Substitutions in a minibinder against a Prevotellaceae pyrophosphokinase

The binder covered a surface of helices and loops on 2-amino-4-hydroxy-6-hydroxymethyldihydropteridine pyrophosphokinase from Prevotellaceae. There, a phenylalanine and neighbouring acidic residues lay beside a more polar stretch of asparagines and threonines.

Target sequence: MHKIILSVGTNFNCEQNAKLVKEKLTEEINEIRFSENLLTEPIGEIKSNGKFLNFLVYGSTEKGVEQLVSILKQIETQCGNTKFLRDEGKIAMDIDLLKYDNQRFHESDWTRDYIVKLMKHFDK

Starting 73-residue minibinder: MKELERLLEELIESGKLNEEEKEIATGLLYVAIRYEDPEEASDIMQRMAEKYKDIIKKNPALSAFVELVLKAR

In silico complex, binder last:
């Protein structure tokens, strides 16, 4: 079993997508736990939906990194992550693998305020 | 709408869709059954079908599925 941390974000259909993605992730991740949901203001030029809903996911998997990432991409698409919606500024679902055992991914994201805040919950 | 989710699964497993076609079918169904405002959902679905009409038209299995999803609204 490999310990993992995911970040989840959405700025479109947020309440429904948060429920949907938690259901799908629970089917794939052992001993799954979710951080609190955090609403953040958008950064940059995205003008359509306003706020992002973010949370972290903690758990374990028997899968390797490549297989896990492939499954996460399938879940993103099932939650509405499509080129059509992204072209309109709608990020229906964005799931990133941040940590797999001791290996970190998306290193620049680890210093973002919402990641730091939510990670304090899991590090303790 | 539950029947449409199952039909999509069967269509994907059939091998009749390439990756772009899978995204179109999945995205269209997502808007049809998961988006909370039905008038906005209908508008988004019509714009998707128009944008991808040439791709849809060339694949009879995709065309049939898209027609079913659009009629369900």
């Amino acid at each position: 079993m490999h310990k993992i941390i995911l970040s989840v974000g959405t700025n479109f259909n947020c309440e429904q997508n948060a429920k949907l993605v938690k259901e799908k992730l629970t089917e794939e991740i052992n001993e799954i736990r979710f951080s609190e949901n955090l609403l953040t203001e958008p950064i940059g030029e995205i003008k359509s939906n306003g706020k992002f809903l973010n949370f972290l996911v903690y758990g374990s998997t028997e899968k390797g990194v490549e297989q896990l990432v492939s499954i996460l991409k399938q879940i993103e698409t099932q939650c509405g992550n499509t080129k059509f919606l992204r072209d309109e500024g709608k990020i229906a679902m964005d799931i990133d693998l941040l940590k797999y055992d001791n290996q970190r991914f998306h290193e620049s994201d680890w210093t973002r305020d919402y990641i730091v805040k939510l990670m304090k919950h899991f590090d303790k | 709408m539950k029947e449409l989710e199952r039909l999509l699964e069967e269509l994907i497993e059939s091998g009749k869709l390439n990756e772009e076609e899978k995204e179109i079918a999945t995205g269209l169904l997502y808007v049809a059954i998961r988006y909370e405002d039905p008038e906005e959902a209908s508008d988004i679905m019509q714009r998707m079908a128009e944008k991808y009409k040439d791709i849809i038209k060339k694949n009879p299995a995709l065309s049939a599925f898209v027609e079913l999803v659009l009629k369900a609204r």

All structures and outcomes were computational predictions, not laboratory measurements. Each mutant was compared with its parent, the best design up to that point, and was carried forward only where stated. Residues belong to the binder unless assigned to the target.

(1) Applied to the starting design, p.Arg34Met + p.Tyr52Phe was predicted to disfavor binding. In helix 2, Arg34 had packed against target Leu20 and made a backbone hydrogen bond to target Asn13, while Tyr52 in helix 3 had rested on target Phe84. The mutant could not be placed reliably, and the two effects could not be separated.

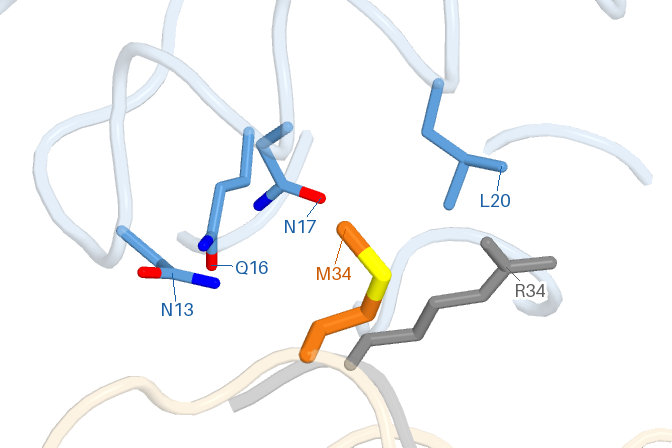
The site of p.Arg34Met, with the old side chain gray, the new one orange, and target Asn13, Gln16, Asn17 and Leu20 blue. Each close-up shows one of several predicted models, with close polar atoms joined by dashes; some don't hold up in repeat predictions, and the text doesn't count them.

(2) With p.Thr26Ser + p.Glu36Asn, predicted binding was on par with the parent. Removing the methyl group of Thr26 in helix 2 reduced its packing against target Thr77 to a glancing contact, apparently at little cost. Loop residue 36 stayed at the margin of the interface.

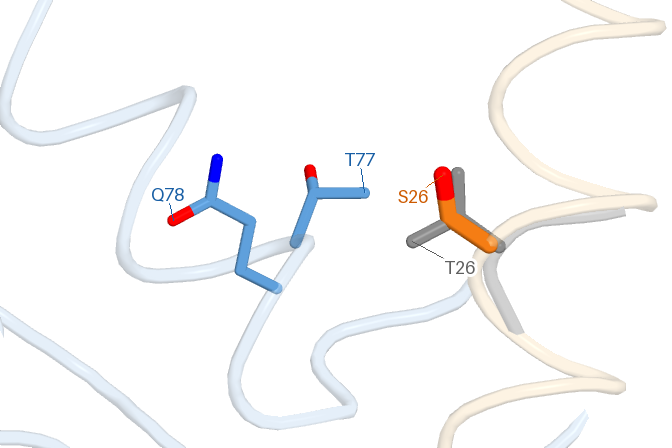
Substitution p.Thr26Ser beside target Thr77 and Gln78.

(3) After p.Met48Ser + p.Lys51Arg, modelled binding was reduced. Both original helix 3 residues had lain against target Phe84, and Lys51 had formed a salt bridge with target Asp87. No dependable pose emerged. Since arginine kept the charge, lost hydrophobic bulk at position 48 was a plausible but untested cause.

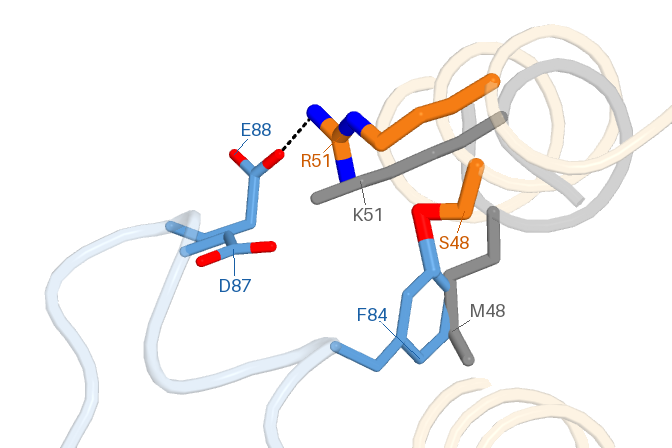
Substitutions p.Met48Ser + p.Lys51Arg with target Phe84, Asp87 and Glu88.

(4) Applied to the parent, p.Tyr52Ile disfavored binding in the prediction. Tyr52 had met the ring of target Phe84, and the mutant's placement was uncertain. A shorter, branched side chain probably could not reproduce that aromatic packing.

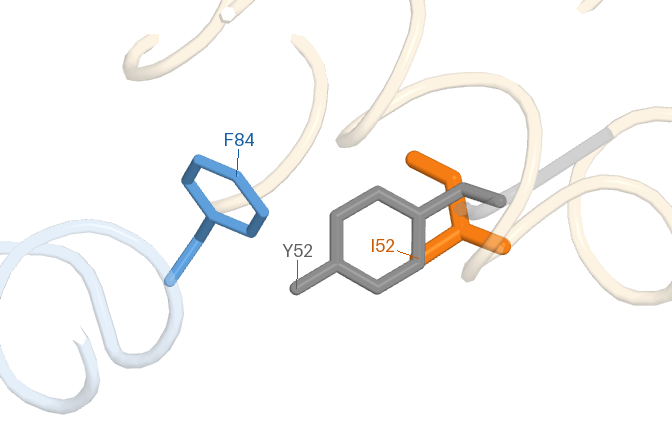
Substitution p.Tyr52Ile beside target Phe84.

(5) The mutant p.Tyr30Thr + p.Ile44Val was expected to be a poorer binder than the parent. Tyr30 in helix 2 had hydrogen-bonded to target Asn13 and Asn17 and packed against target Asn17, Cys79 and Gly80. Ile44 in helix 3 had only grazed the target. Losing the tyrosine seemed the likelier cause, although no reliable complex was available to show it.

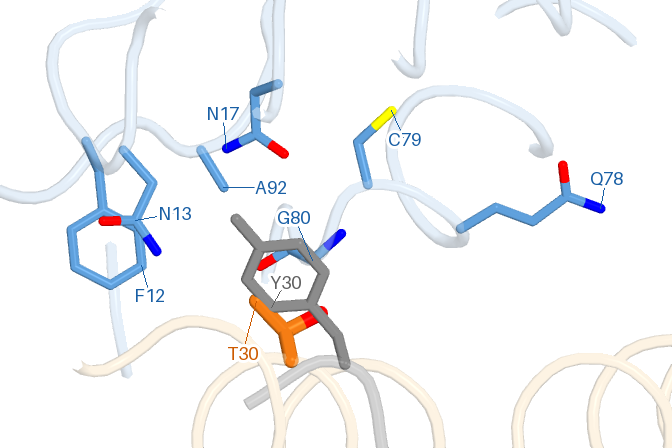
Substitution p.Tyr30Thr among target Asn13, Asn17, Cys79 and Gly80.

(6) After p.Arg47Tyr + p.Lys51Leu, computed binding fell sharply. Arg47 and Lys51 had both leaned on target Phe84 while pairing with target Glu88 and Asp87, respectively. Neutral replacements could form neither salt bridge, which probably explained the lack of a well-defined pose.

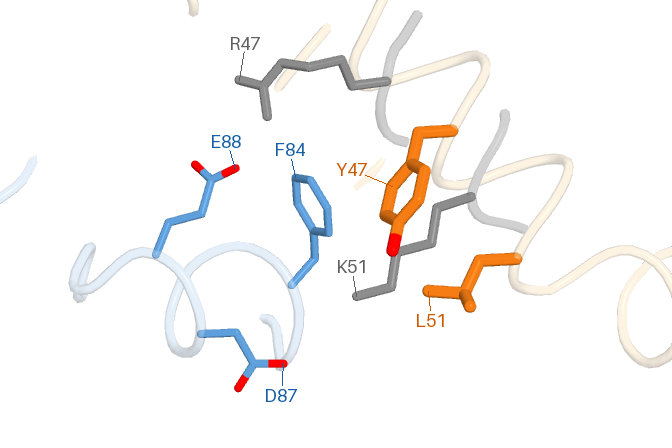
Substitutions p.Arg47Tyr + p.Lys51Leu with target Phe84, Asp87 and Glu88.

(7) Introducing p.Glu23Asp + p.Tyr35Phe was predicted to be binding-neutral. In helix 2, the shorter acid preserved the packing against target Thr82 and the hydrogen bond to the backbone of target Lys83. In the loop, Phe35 still met target Phe12. Packing between residue 35 and target Asn13, and between Tyr30 and target Asn17, was lost without evident penalty.

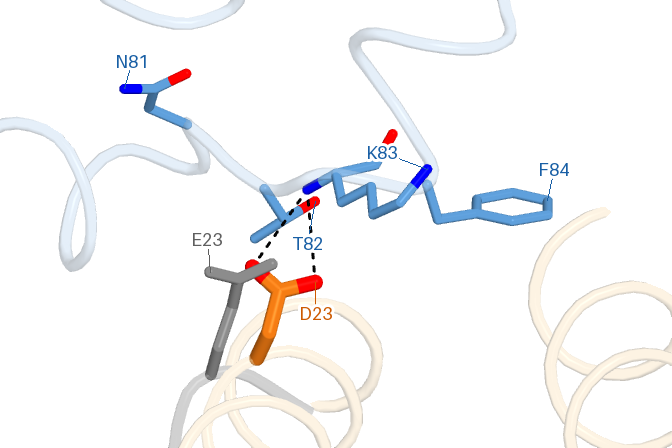
Substitution p.Glu23Asp near target Thr82 and Lys83.

(8) With p.Arg34Tyr, the design was expected to bind better than the parent. Tyr34 kept the backbone hydrogen bond to target Asn13 and the contact with target Leu20. The gains lay nearby: Tyr30 reached target Leu20, and Glu36 packed against and hydrogen-bonded to target Gln16. The more rigid ring may have helped seat its neighbours. This mutant became the parent.

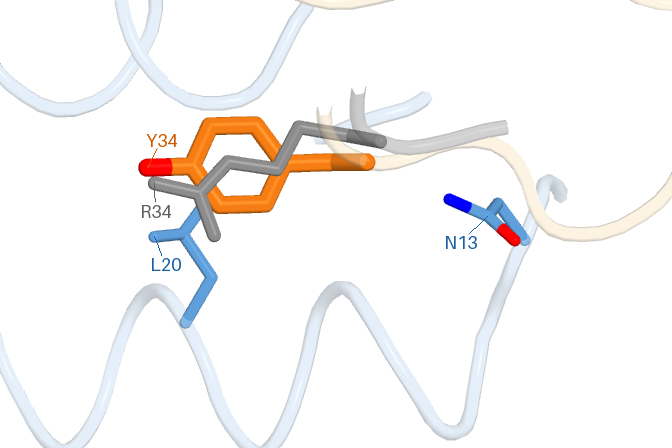
Substitution p.Arg34Tyr beside target Asn13 and Leu20.

(9) Predicted binding after p.Glu23Asn + p.Tyr35Arg was reduced. The pair removed an acid that had bonded to the backbone of target Lys83 and put a positive charge where a ring had met target Phe12 and Asn13. The mutant had no trustworthy placement. Together with mutant 7, this suggested that the acid, the ring or both mattered.

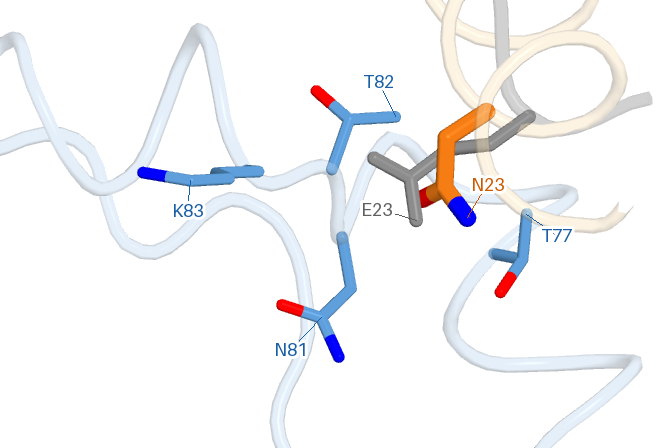
Substitution p.Glu23Asn near target Thr77, Thr82 and Lys83.

(10) Applied to the parent, p.Glu36Asp + p.Arg47Leu strongly disfavored modelled binding. Leucine could not replace the salt bridge from Arg47 to target Glu88, and aspartate may have been too short to reach target Gln16. Without a credible pose, neither explanation could be checked.

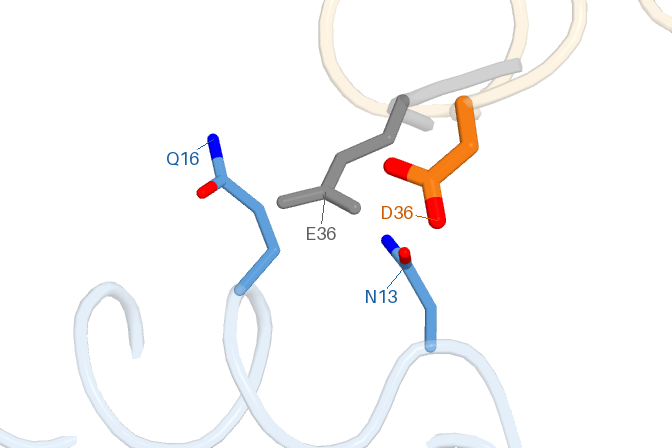
Substitution p.Glu36Asp with target Asn13 and Gln16.

(11) The mutant p.Tyr34Met + p.Glu36Asn was predicted to bind less well than the parent. Met34 retained the tyrosine's contacts and added target Gln16, but Asn36 lost the hydrogen bond to that glutamine, and Tyr35 no longer packed against target Asn13. These losses apparently outweighed the gains, which included a contact between Tyr30 and target Leu85.

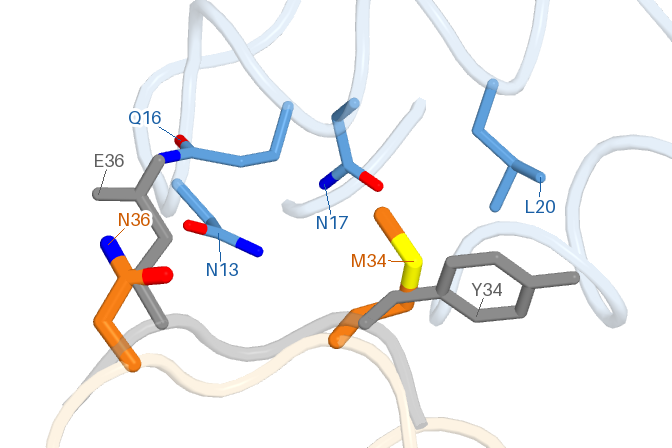
Substitutions p.Tyr34Met + p.Glu36Asn with target Asn13, Gln16 and Leu20.

(12) Computed binding after p.Gly27Glu was reduced. Gly27 in helix 2 had only brushed target Thr82, and the mutant's position was unresolved. A long, charged side chain may have been hard to accommodate in this parent's arrangement.

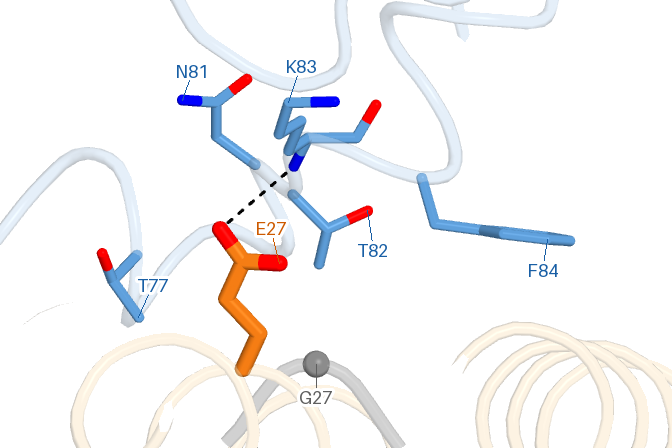
Substitution p.Gly27Glu near target Thr77, Thr82, Lys83 and Phe84.

(13) Applied together, p.Gly27Glu + p.Glu40Leu strongly favored predicted binding. The binder shifted, and Glu27 packed against target Thr82 and Lys83 while hydrogen-bonding to the backbone of target Lys83 and Phe84, a role suited to a carboxylate. Glu23 gave up its own backbone bond and its contact with target Thr82, resting instead on target Lys83. Tyr30 replaced Thr26 against target Thr77, and Tyr34 reached target Gln78. Leu40 in helix 3 merely skimmed target Phe12 and Asn13, where Glu40 had made no steady contact. Since p.Gly27Glu alone had been unfavorable, the change at position 40 evidently mattered, though its sparse contacts did not explain why. Both substitutions were carried forward.

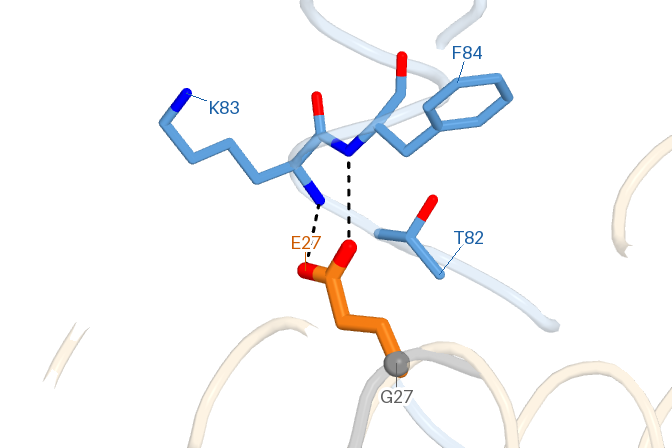
Substitution p.Gly27Glu in superposed binders, with target Thr82, Lys83 and Phe84.

(14) With p.Glu23Tyr + p.Tyr34Glu, the design was expected to be a far poorer binder than the parent. One substitution removed an acid beside target Lys83, and the other placed a charge where a ring had covered target Thr77 and Gln78. Either could have been responsible, and no reliable arrangement was found.

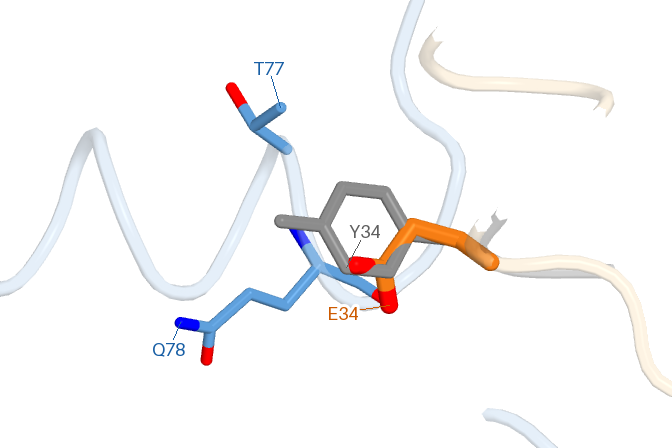
Substitution p.Tyr34Glu in superposed binders, with target Thr77 and Gln78.

(15) Modelled binding after p.Tyr30Arg + p.Tyr34Ala was improved. Arg30 kept the contact with target Thr77, added target Gly80 and hydrogen-bonded to the backbone of target Asn81, as suits a long, flexible donor. Ala34 gave up the ring's packing, but its backbone and that of Glu36 bonded to target Gln16, perhaps because a small residue allowed a closer approach in the shifted pose. Glu23 ceased to pack against target Lys83. The pair entered the parent together, their contributions unseparated.

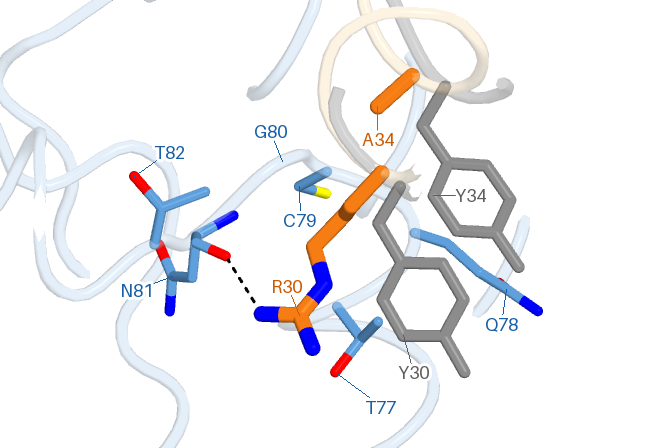
Substitutions p.Tyr30Arg + p.Tyr34Ala with target Thr77, Gln78, Gly80 and Asn81.

(16) Introducing p.Glu36Leu + p.Met48Phe was predicted to disfavor binding strongly. Leu36 still touched target Gln16 but lost the backbone hydrogen bond. Phe48 lay against target Phe84 while Arg47 no longer did, possibly through crowding. Arg30 also lost its links to target Gly80 and Asn81, so the disturbance extended beyond the substituted sites.

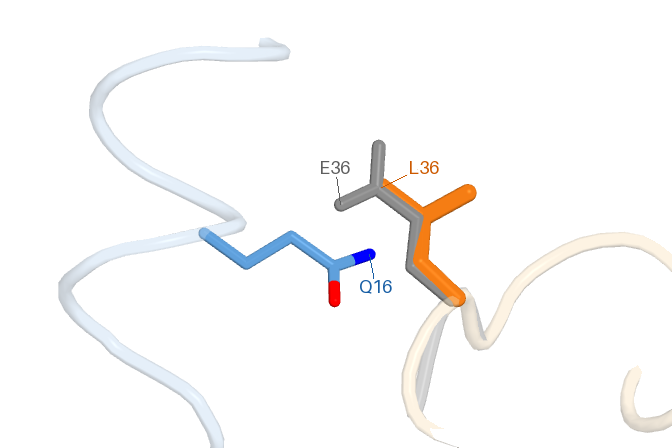
Substitution p.Glu36Leu beside target Gln16.

(17) The mutant p.Arg47Pro + p.Tyr52Ile was expected to bind far more weakly than the parent. It replaced two side chains around target Phe84, removed the charge paired with target Glu88 and yielded no convincing pose. Isoleucine at position 52 had already been unfavorable alone, and proline may also have distorted helix 3.

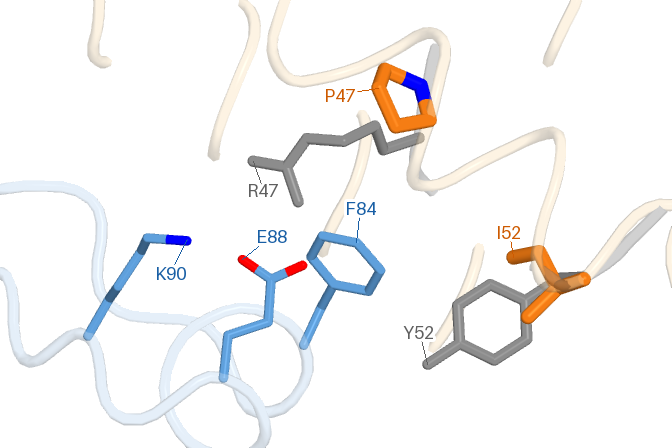
Substitutions p.Arg47Pro + p.Tyr52Ile in superposed binders, with target Phe84, Glu88 and Lys90.

The best design overall was mutant 15, which was predicted to bind far better than the start and had a confidently modelled interface. It differed from the start by p.Gly27Glu + p.Tyr30Arg + p.Arg34Ala + p.Glu40Leu.

Final sequence: MKELERLLEELIESGKLNEEEKEIATELLRVAIAYEDPELASDIMQRMAEKYKDIIKKNPALSAFVELVLKAR

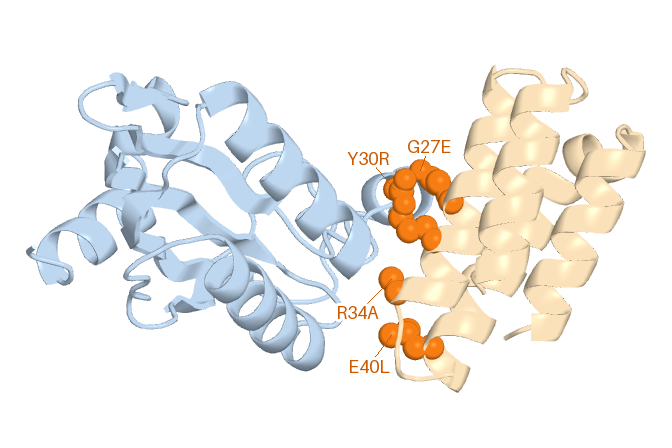
The final complex, with the target pale blue, the binder pale orange and side chains that differ from the start as orange spheres.

The predictions favored a binder that surrounded target Phe84 with hydrophobic surface from Ile44, Met48 and aromatic Tyr52. Long, basic side chains at positions 47 and 51 joined that packing while pairing with target Glu88 and Asp87. Along the target loop and helix from Gly80 to Phe84, they favored side chains that bonded to the backbone: glutamate at 27, accompanied by leucine at 40, and arginine at 30, accompanied by alanine at 34. An aromatic residue at 35 against target Phe12 and glutamate at 36 against target Gln16 completed the interface.

The preference at position 34 appeared to depend on context, with tyrosine favored before the pose shifted. The predictions argued against isoleucine at 52 and against introducing Glu27 alone. Every mutant that replaced Met48, Arg47 or Lys51 also had poorer predicted binding, although those positions were only ever changed in double mutants.